# Mutating a nanobody against a Streptomyces sigma factor domain protein

The target is an RNA polymerase sigma factor 70 region 4 type 2 domain-containing protein from Streptomyces.

Target sequence: MHYQDRYLRYTRARVADAALSRRLVEAALGSVATNWTGILASHCPVAEAWDILGSVIAQAVRTRAVAGRCTNLYRSLPPLQADVVVLRHRLCLSDEQAADLLGVEESVITSQLRMAHRTILRRQQDSQAPEGAAT

Starting nanobody, numbered sequentially like the target: QVQLQESGGGLVQAGGSLRLSCAASGSSLSLYAVGWYRQAPGKEREQVAGIDIWDDTYYADSVKGRFTISRDNDTVYLQMNSLKPEDTAVYYCAAGDWLQDADSDDFDYWGQGTQVTVSS

This is the structural model for those sequences.
Amino acid sequence: MHYQDRYLRYTRARVADAALSRRLVEAALGSVATNWTGILASHCPVAEAWDILGSVIAQAVRTRAVAGRCTNLYRSLPPLQADVVVLRHRLCLSDEQAADLLGVEESVITSQLRMAHRTILRRQQDSQAPEGAAT
Amino acid sequence: QVQLQESGGGLVQAGGSLRLSCAASGSSLSLYAVGWYRQAPGKEREQVAGIDIWDDTYYADSVKGRFTISRDNDTVYLQMNSLKPEDTAVYYCAAGDWLQDADSDDFDYWGQGTQVTVSS
């Protein structure tokens, strides 16, 4: 019931322009409506709808139809992990709220966030020690 | 242990432009919160711009509309336009934890600074 509002908040975090963000959400919801019967018959309609939103945003950013945000995050992490980082840390959604939005179990949120944190920290530590440095 | 290097400073006439660059030695700034600071002789150091991992930005009121912070892969830039003599200072790049805000005043790593001098 609160999915459209959260879709817009997420899209605003991924796309710089507010009007274009609304248009992307509308395009995603239109695609859900077009595929309604197949989505309702799927194992997890919420996860299917989320995949549609993600695809609409990714295509718009890739084709330069919109200016993207969080670009380095999505370049550095698998898409699910980057989504979890954005939802939990940028949008301050709870584990339950993020899980509900993505159509996954809360344990998936927790494990993906832990893996994302490990990857980010490792990336920040990569190649920091110069070769041959003496103590 | 991140070693930051600034470049692009120098002497420029008032109204001119400079572009400062910040890079980490042998590493990437792509997942750091990064800030630009400046310090003029006899004054306290002040933050002029910042960018976090969400690409949210911060600008001090004294530079809004004239300075632009950006990130291009591993390098962070400060484009400085319409420079004024009061912009004369040593400019420092600073970087911190990926969760720090763009306007953080507690960054962990600092560069040695690059001089910017704006002639009247």

All structures and binding effects described here are computed, not measured.

## Leu31Phe

What does an aromatic ring at CDR1 position 31 do?

Predicted affinity is essentially unchanged, so the starting nanobody remains the reference, the best design so far. Like leucine, phenylalanine rests against the target's Ser76, Ile120 and Arg123 and makes a backbone hydrogen bond to Gln124. The binder's Trp54 and Asp55 gain hydrogen bonds, while its Ser30 stops packing against target Asn72.

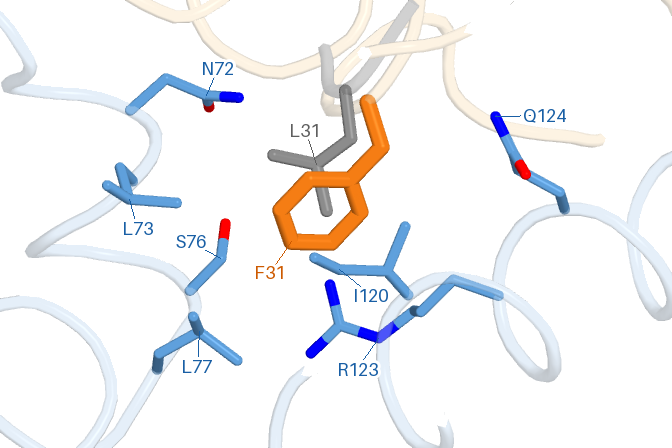
Leu31Phe near target Ser76, Ile120, Arg123 and Gln124, with the old side chain gray, the new one orange and target residues blue. Here and below, any dashes link polar atoms that lie close in one sampled model; the text follows the consensus of the predictions, so the two can differ.

## Ile53Val

Does it matter if CDR2 position 53 loses a carbon?

The mutation is expected to enhance affinity and joins the reference. Isoleucine only grazes target Cys70 and Leu73, and valine only Cys70. Elsewhere, the binder's Asp55 gains a hydrogen bond to the backbone of target Thr71, and framework Asn73 gains one to target Asn72, although Leu31 leaves Arg123. The smaller side chain may let its neighbors settle more closely.

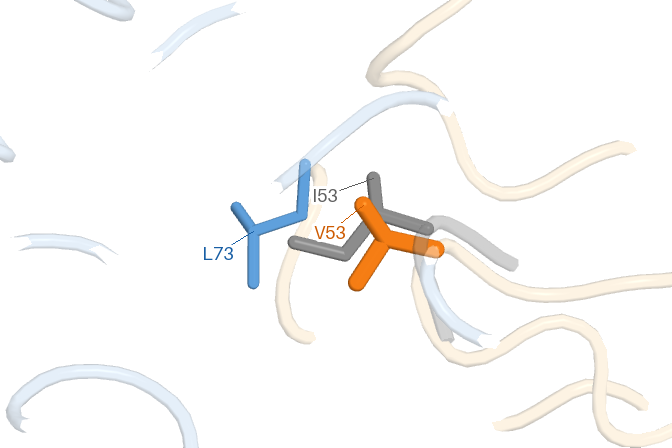
Ile53Val beside target Leu73.

## Leu31Phe with Val53 in place

How does phenylalanine fare on the new reference?

The calculation strongly disfavors it. Leu31 now lies against target Asn72, Leu73, Ser76 and Ile120, and the ring gives up Asn72 and Leu73 while reaching Arg123. Target Asn72 also loses its packing with Ser30 and its hydrogen bond with the binder's Asn73. This loosening may explain why a previously neutral mutation becomes costly.

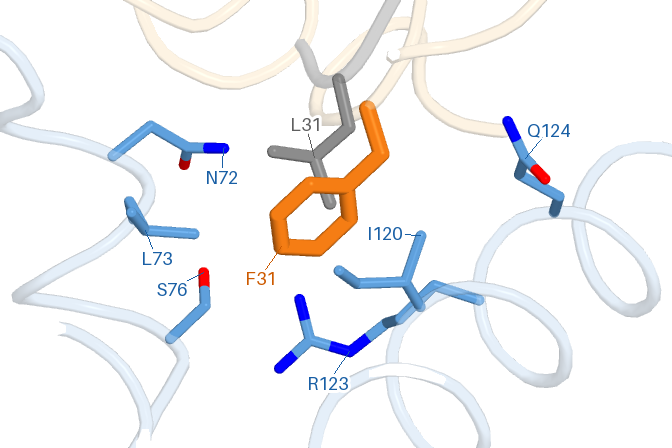
Leu31Phe among target Asn72, Leu73, Ser76, Ile120, Arg123 and Gln124.

## Leu31Phe + Tyr32Ser + Leu99His

What if the ring comes with serine next door and histidine in CDR3?

The combination is expected to reduce affinity and is dropped. The binder shifts, leaving Phe31 against only target Ile120 and Gln124 and detaching Ser30 from Asn72. Ser32 loses tyrosine's packing on Gln124, while His99 meets target His89 as leucine does. A weaker CDR1 grip is a plausible cause.

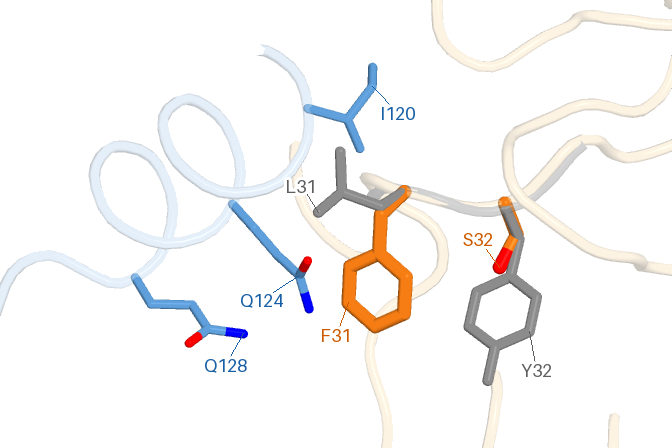
Leu31Phe and Tyr32Ser near target Ile120, Gln124 and Gln128, with the old binder superimposed on the new pose.

## Phe107Pro

What follows from putting proline late in CDR3?

Predicted affinity falls, and Phe107 stays. Neither residue makes lasting contact with the target, so the contacts offer no explanation. Proline restricts the backbone and may alter how the loop presents Trp98 and Leu99.

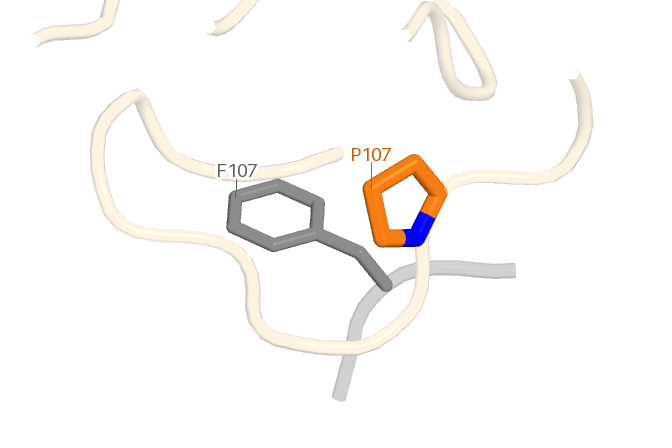
Phe107Pro, with no target residue near enough to be drawn.

## Ser30Glu + Leu31Phe

How does Phe31 behave beside a glutamate?

The pair is favored by the calculation and becomes part of the reference. Glu30 keeps serine's contacts with target Asn72 and adds a hydrogen bond to Ser76 and a salt bridge to Arg123. Phe31 retains leucine's contacts and also reaches Arg123. Trp54 and Asp55 gain hydrogen bonds to target Cys70 and Thr71, though the binder's Asn73 loses its bond.

This variant differs from the third round's only by Glu30, so glutamate accounts for the turnaround, probably by anchoring CDR1 to the positively charged helical surface.

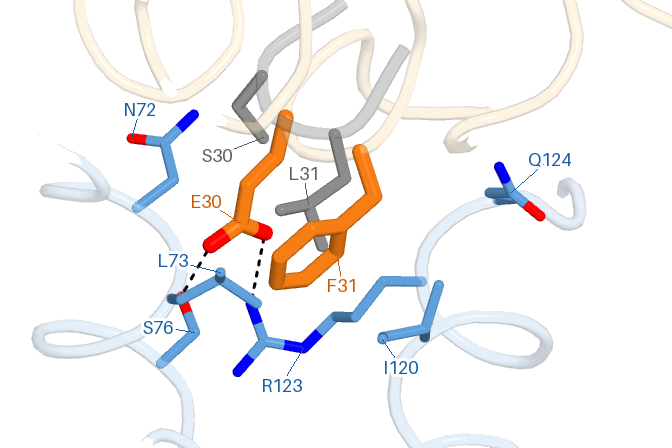
Ser30Glu and Leu31Phe among target Asn72, Leu73, Ser76, Ile120, Arg123 and Gln124.

## Tyr32Phe + Asp52Asn + Asp97His

What comes of removing a hydroxyl and two negative charges across the three loops?

Together they are expected to enhance affinity, and all are carried forward. Phe32 still leans on target Gln124 but loses tyrosine's hydrogen bond to its backbone. Position 52 makes no lasting contact either way, His97 just brushes Gln124, and Val53 now packs against target Leu73. These small changes do not clearly explain the gain, and no single mutation can be credited.

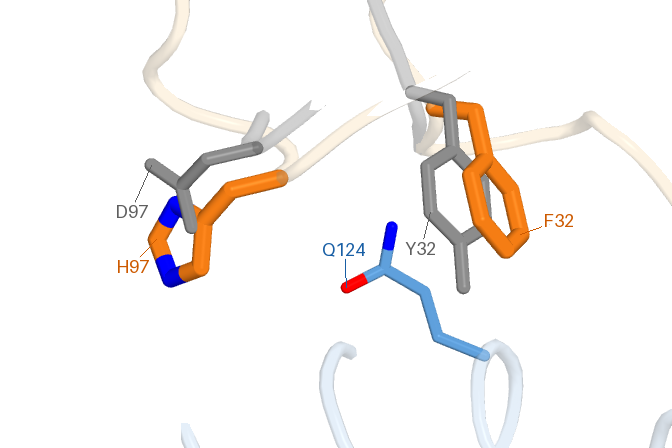
Tyr32Phe and Asp97His near target Gln124.

## Ser27His + Asp56Tyr

How do rings at CDR1 position 27 and CDR2 position 56 compare with serine and aspartate?

The calculation disfavors this pair, leaving the reference as it is. His27 turns a glancing contact into packing and a hydrogen bond with target Ser127. Tyr56 packs and hydrogen-bonds with target Arg69 and Arg90, but being neutral it cannot keep aspartate's salt bridges to them. The lost charge pairing may outweigh the added contacts, though neither mutation is tested alone.

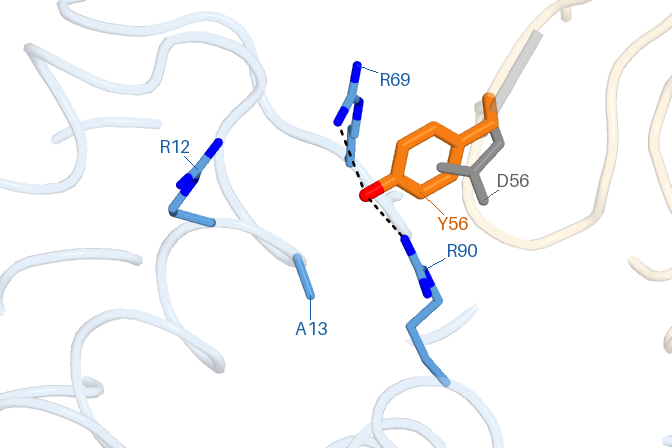
Asp56Tyr with target Arg69 and Arg90, and nearby Arg12 and Ala13.

## Ser27Asp + Phe31Arg

What is the effect of adding opposite charges to CDR1?

A large reduction in affinity is expected, and neither is kept. No reliable binding pose emerges, so the new contacts are unknown. In the reference, Ser27 only skims target Arg123, Asp126 and Ser127, whereas Phe31 covers a patch that includes hydrophobic Leu73 and Ile120, making it the likelier sensitive site.

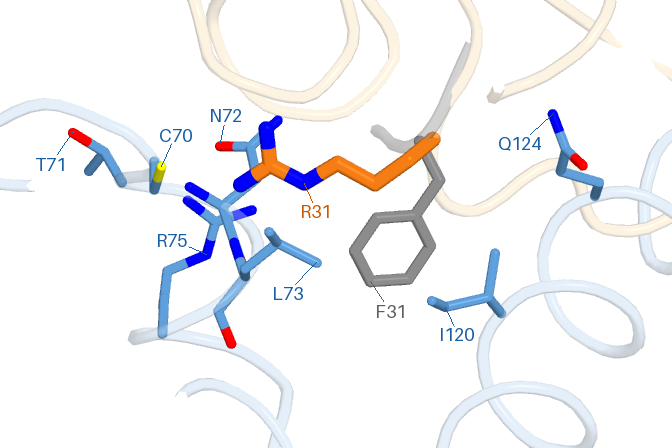
Phe31Arg near target Asn72, Leu73, Arg75, Ile120 and Gln124, with the variant superimposed on the reference pose.

## Gly26Ala + Val53Asn + Asp56Glu

What happens with an added methyl in CDR1, a polar residue at 53 and a longer acid at 56?

The trio is disfavored by the calculation and set aside. Ala26 loses glycine's faint contact with target Asp126 and Ser127. Asn53 only brushes target Leu73, where valine packs, and Glu56 pairs with Arg90 but no longer with Arg69. Either CDR2 loss could contribute.

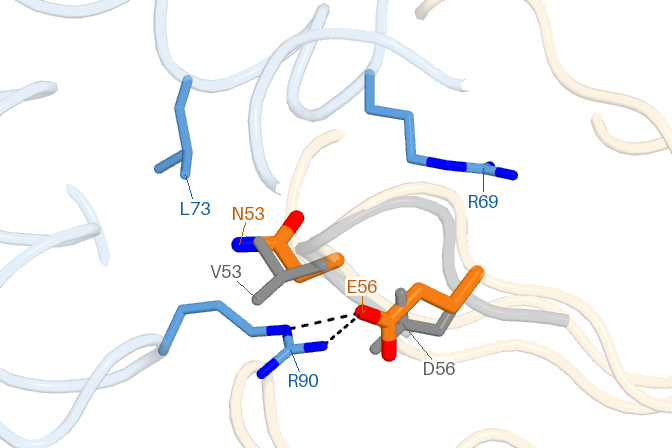
Val53Asn and Asp56Glu near target Arg69, Leu73 and Arg90.

## Phe31Met + Asp56Glu

How does that longer acid do alongside a flexible hydrophobic residue at 31?

Predicted affinity drops sharply, so the reference stands. Met31 keeps target Leu73 and Ile120 and makes a backbone hydrogen bond to Gln124, but lacks the ring's packing with Asn72, Ser76 and Arg123. Glu56 again misses Arg69, and Val53 comes off Leu73. Weakening two loops at once may explain the size of the drop.

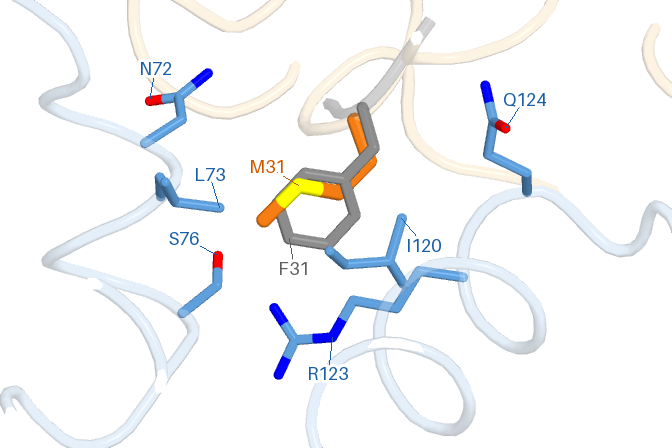
Phe31Met among target Asn72, Leu73, Ser76, Ile120, Arg123 and Gln124.

## Phe31Arg

What does arginine at 31 do on its own?

It is strongly disfavored by the calculation and is not kept. Again the binder finds no dependable pose, so this mutation suffices for that result without Ser27Asp. A positive charge probably suits neither the hydrophobic Leu73 and Ile120 that phenylalanine covers nor the target's adjacent Arg123.

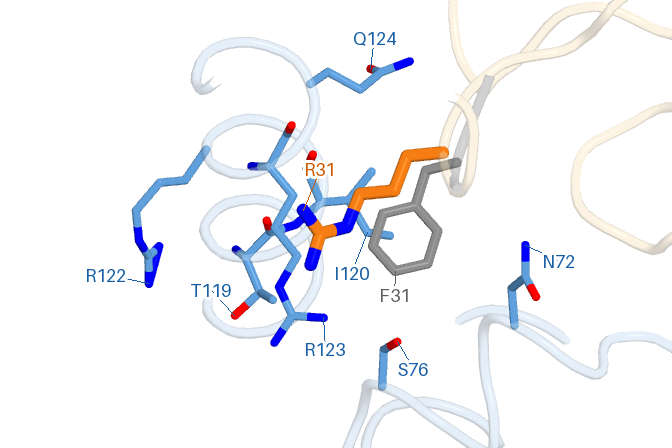
Phe31Arg near target Asn72, Ser76, Ile120, Arg123 and Gln124, with the variant superimposed on the reference pose.

## Gly26Asp

How does the start of CDR1 respond to an acid?

The calculation is about indifferent, and Gly26 stays. Glycine makes only fleeting contact with target Asp126 and Ser127, and aspartate finds no steady partner. The position seems too peripheral for this change to matter.

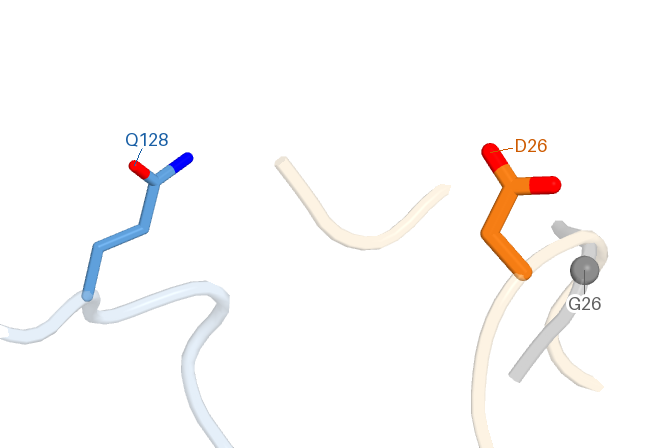
Gly26Asp near target Gln128.

## Glu30Asp + Phe32Tyr + His97Ser

What about a shorter acid at 30, tyrosine back at 32 and serine at 97?

This set is expected to reduce affinity and is not adopted. In the reference, Glu30 by now forms salt bridges with both target Arg75 and Arg123, and Asp30 keeps only the one to Arg75. Tyr32 and Ser97 meet Gln124 much as their predecessors do. Trp54 and Asp55 lose hydrogen bonds to target Cys70 and Thr71, and new contacts with target Leu77 and Asn72 apparently do not compensate. Aspartate's shorter reach may contribute.

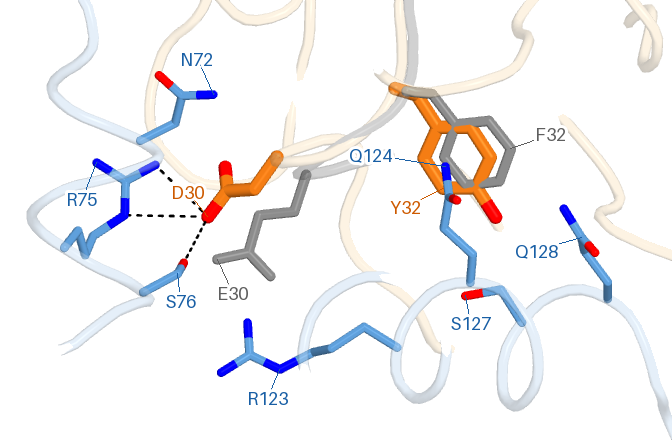
Glu30Asp and Phe32Tyr near target Asn72, Arg75, Ser76, Arg123 and Gln124.

## Trp98His + Leu99Met

How do histidine and methionine serve at CDR3's contact positions?

The pair is expected to reduce affinity greatly and is discarded. The modelled pose is too uncertain to show new contacts. In the reference, Trp98 spreads over target Val85, His89, His117 and Ile120, while Leu99 touches His89. A smaller, more polar ring probably covers that surface poorly, although Leu99Met may share responsibility.

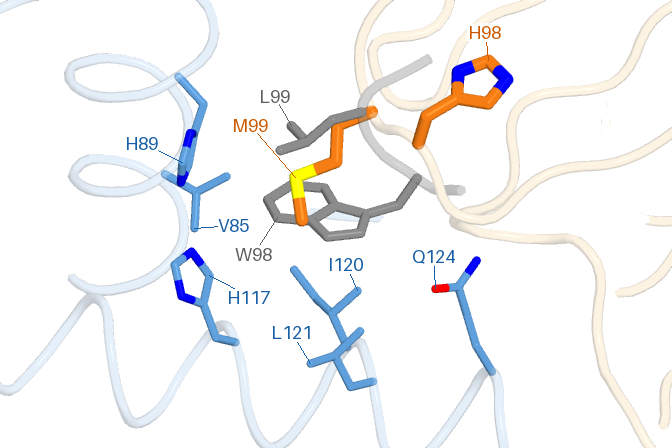
Trp98His and Leu99Met near target Val85, His89, His117 and Ile120, with the variant superimposed on the reference pose.

## Asp55Glu + Gly96Gln

What results from enlarging CDR2 position 55 and CDR3 position 96?

The calculation disfavors this heavily, yielding no trustworthy pose, and the reference is retained. Asp55 lies against target Arg69 and hydrogen-bonds to the Cys70 and Thr71 backbone and to the Thr71 side chain, an arrangement a longer acid may not fit. Gly96 only grazes Gln124, but glutamine could crowd or reshape CDR3. The two effects cannot be separated.

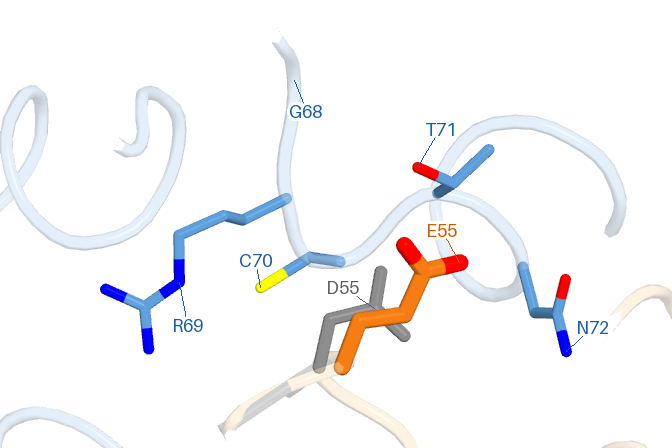
Asp55Glu near target Arg69, Cys70 and Thr71, with the variant superimposed on the reference pose.

## The resulting design

The best design carries Ser30Glu + Leu31Phe + Tyr32Phe + Asp52Asn + Ile53Val + Asp97His. It is expected to bind far more strongly than the starting nanobody, and its interface is modelled with confidence.

Its sequence: QVQLQESGGGLVQAGGSLRLSCAASGSSLEFFAVGWYRQAPGKEREQVAGINVWDDTYYADSVKGRFTISRDNDTVYLQMNSLKPEDTAVYYCAAGHWLQDADSDDFDYWGQGTQVTVSS

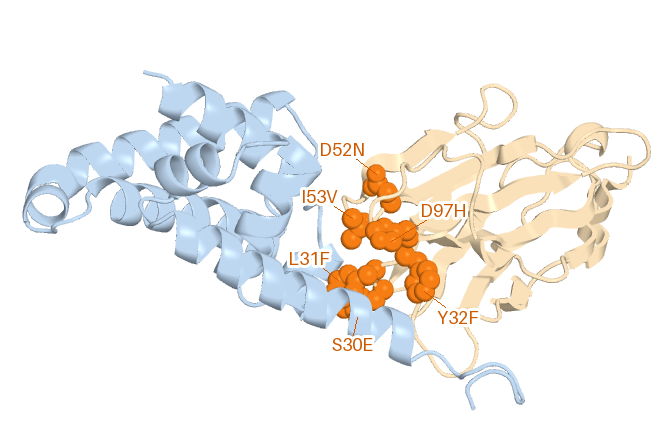
The whole complex, with the target pale blue, the binder pale orange and side chains that differ from the start as orange spheres.

## What does this target want from a binder?

The predictions favor hydrophobic packing flanked by acids that pair with the target's arginines. In CDR1, that means Glu30 reaching target Arg75 and Arg123, with Phe31 covering the patch around Leu73 and Ile120. The ring is favored only in glutamate's company, and Phe32 adds packing on Gln124.

In CDR2, they favor a compact Val53 against target Leu73, Asp55 hydrogen-bonded to Cys70 and Thr71, and Asp56 bridging Arg69 and Arg90. Trp54, which is never varied, packs against target Cys70, Leu73, Val85, Val86, His89 and Arg90. In CDR3, large hydrophobic Trp98 and Leu99 cover the surface around target His89.

The calculation disfavors arginine at 31 and proline at 107. It also disfavors every combination that changes an acid's length at 30, 55 or 56, removes the charge at 56, or shrinks the ring at 32 or 98, though other mutations accompany each of these changes.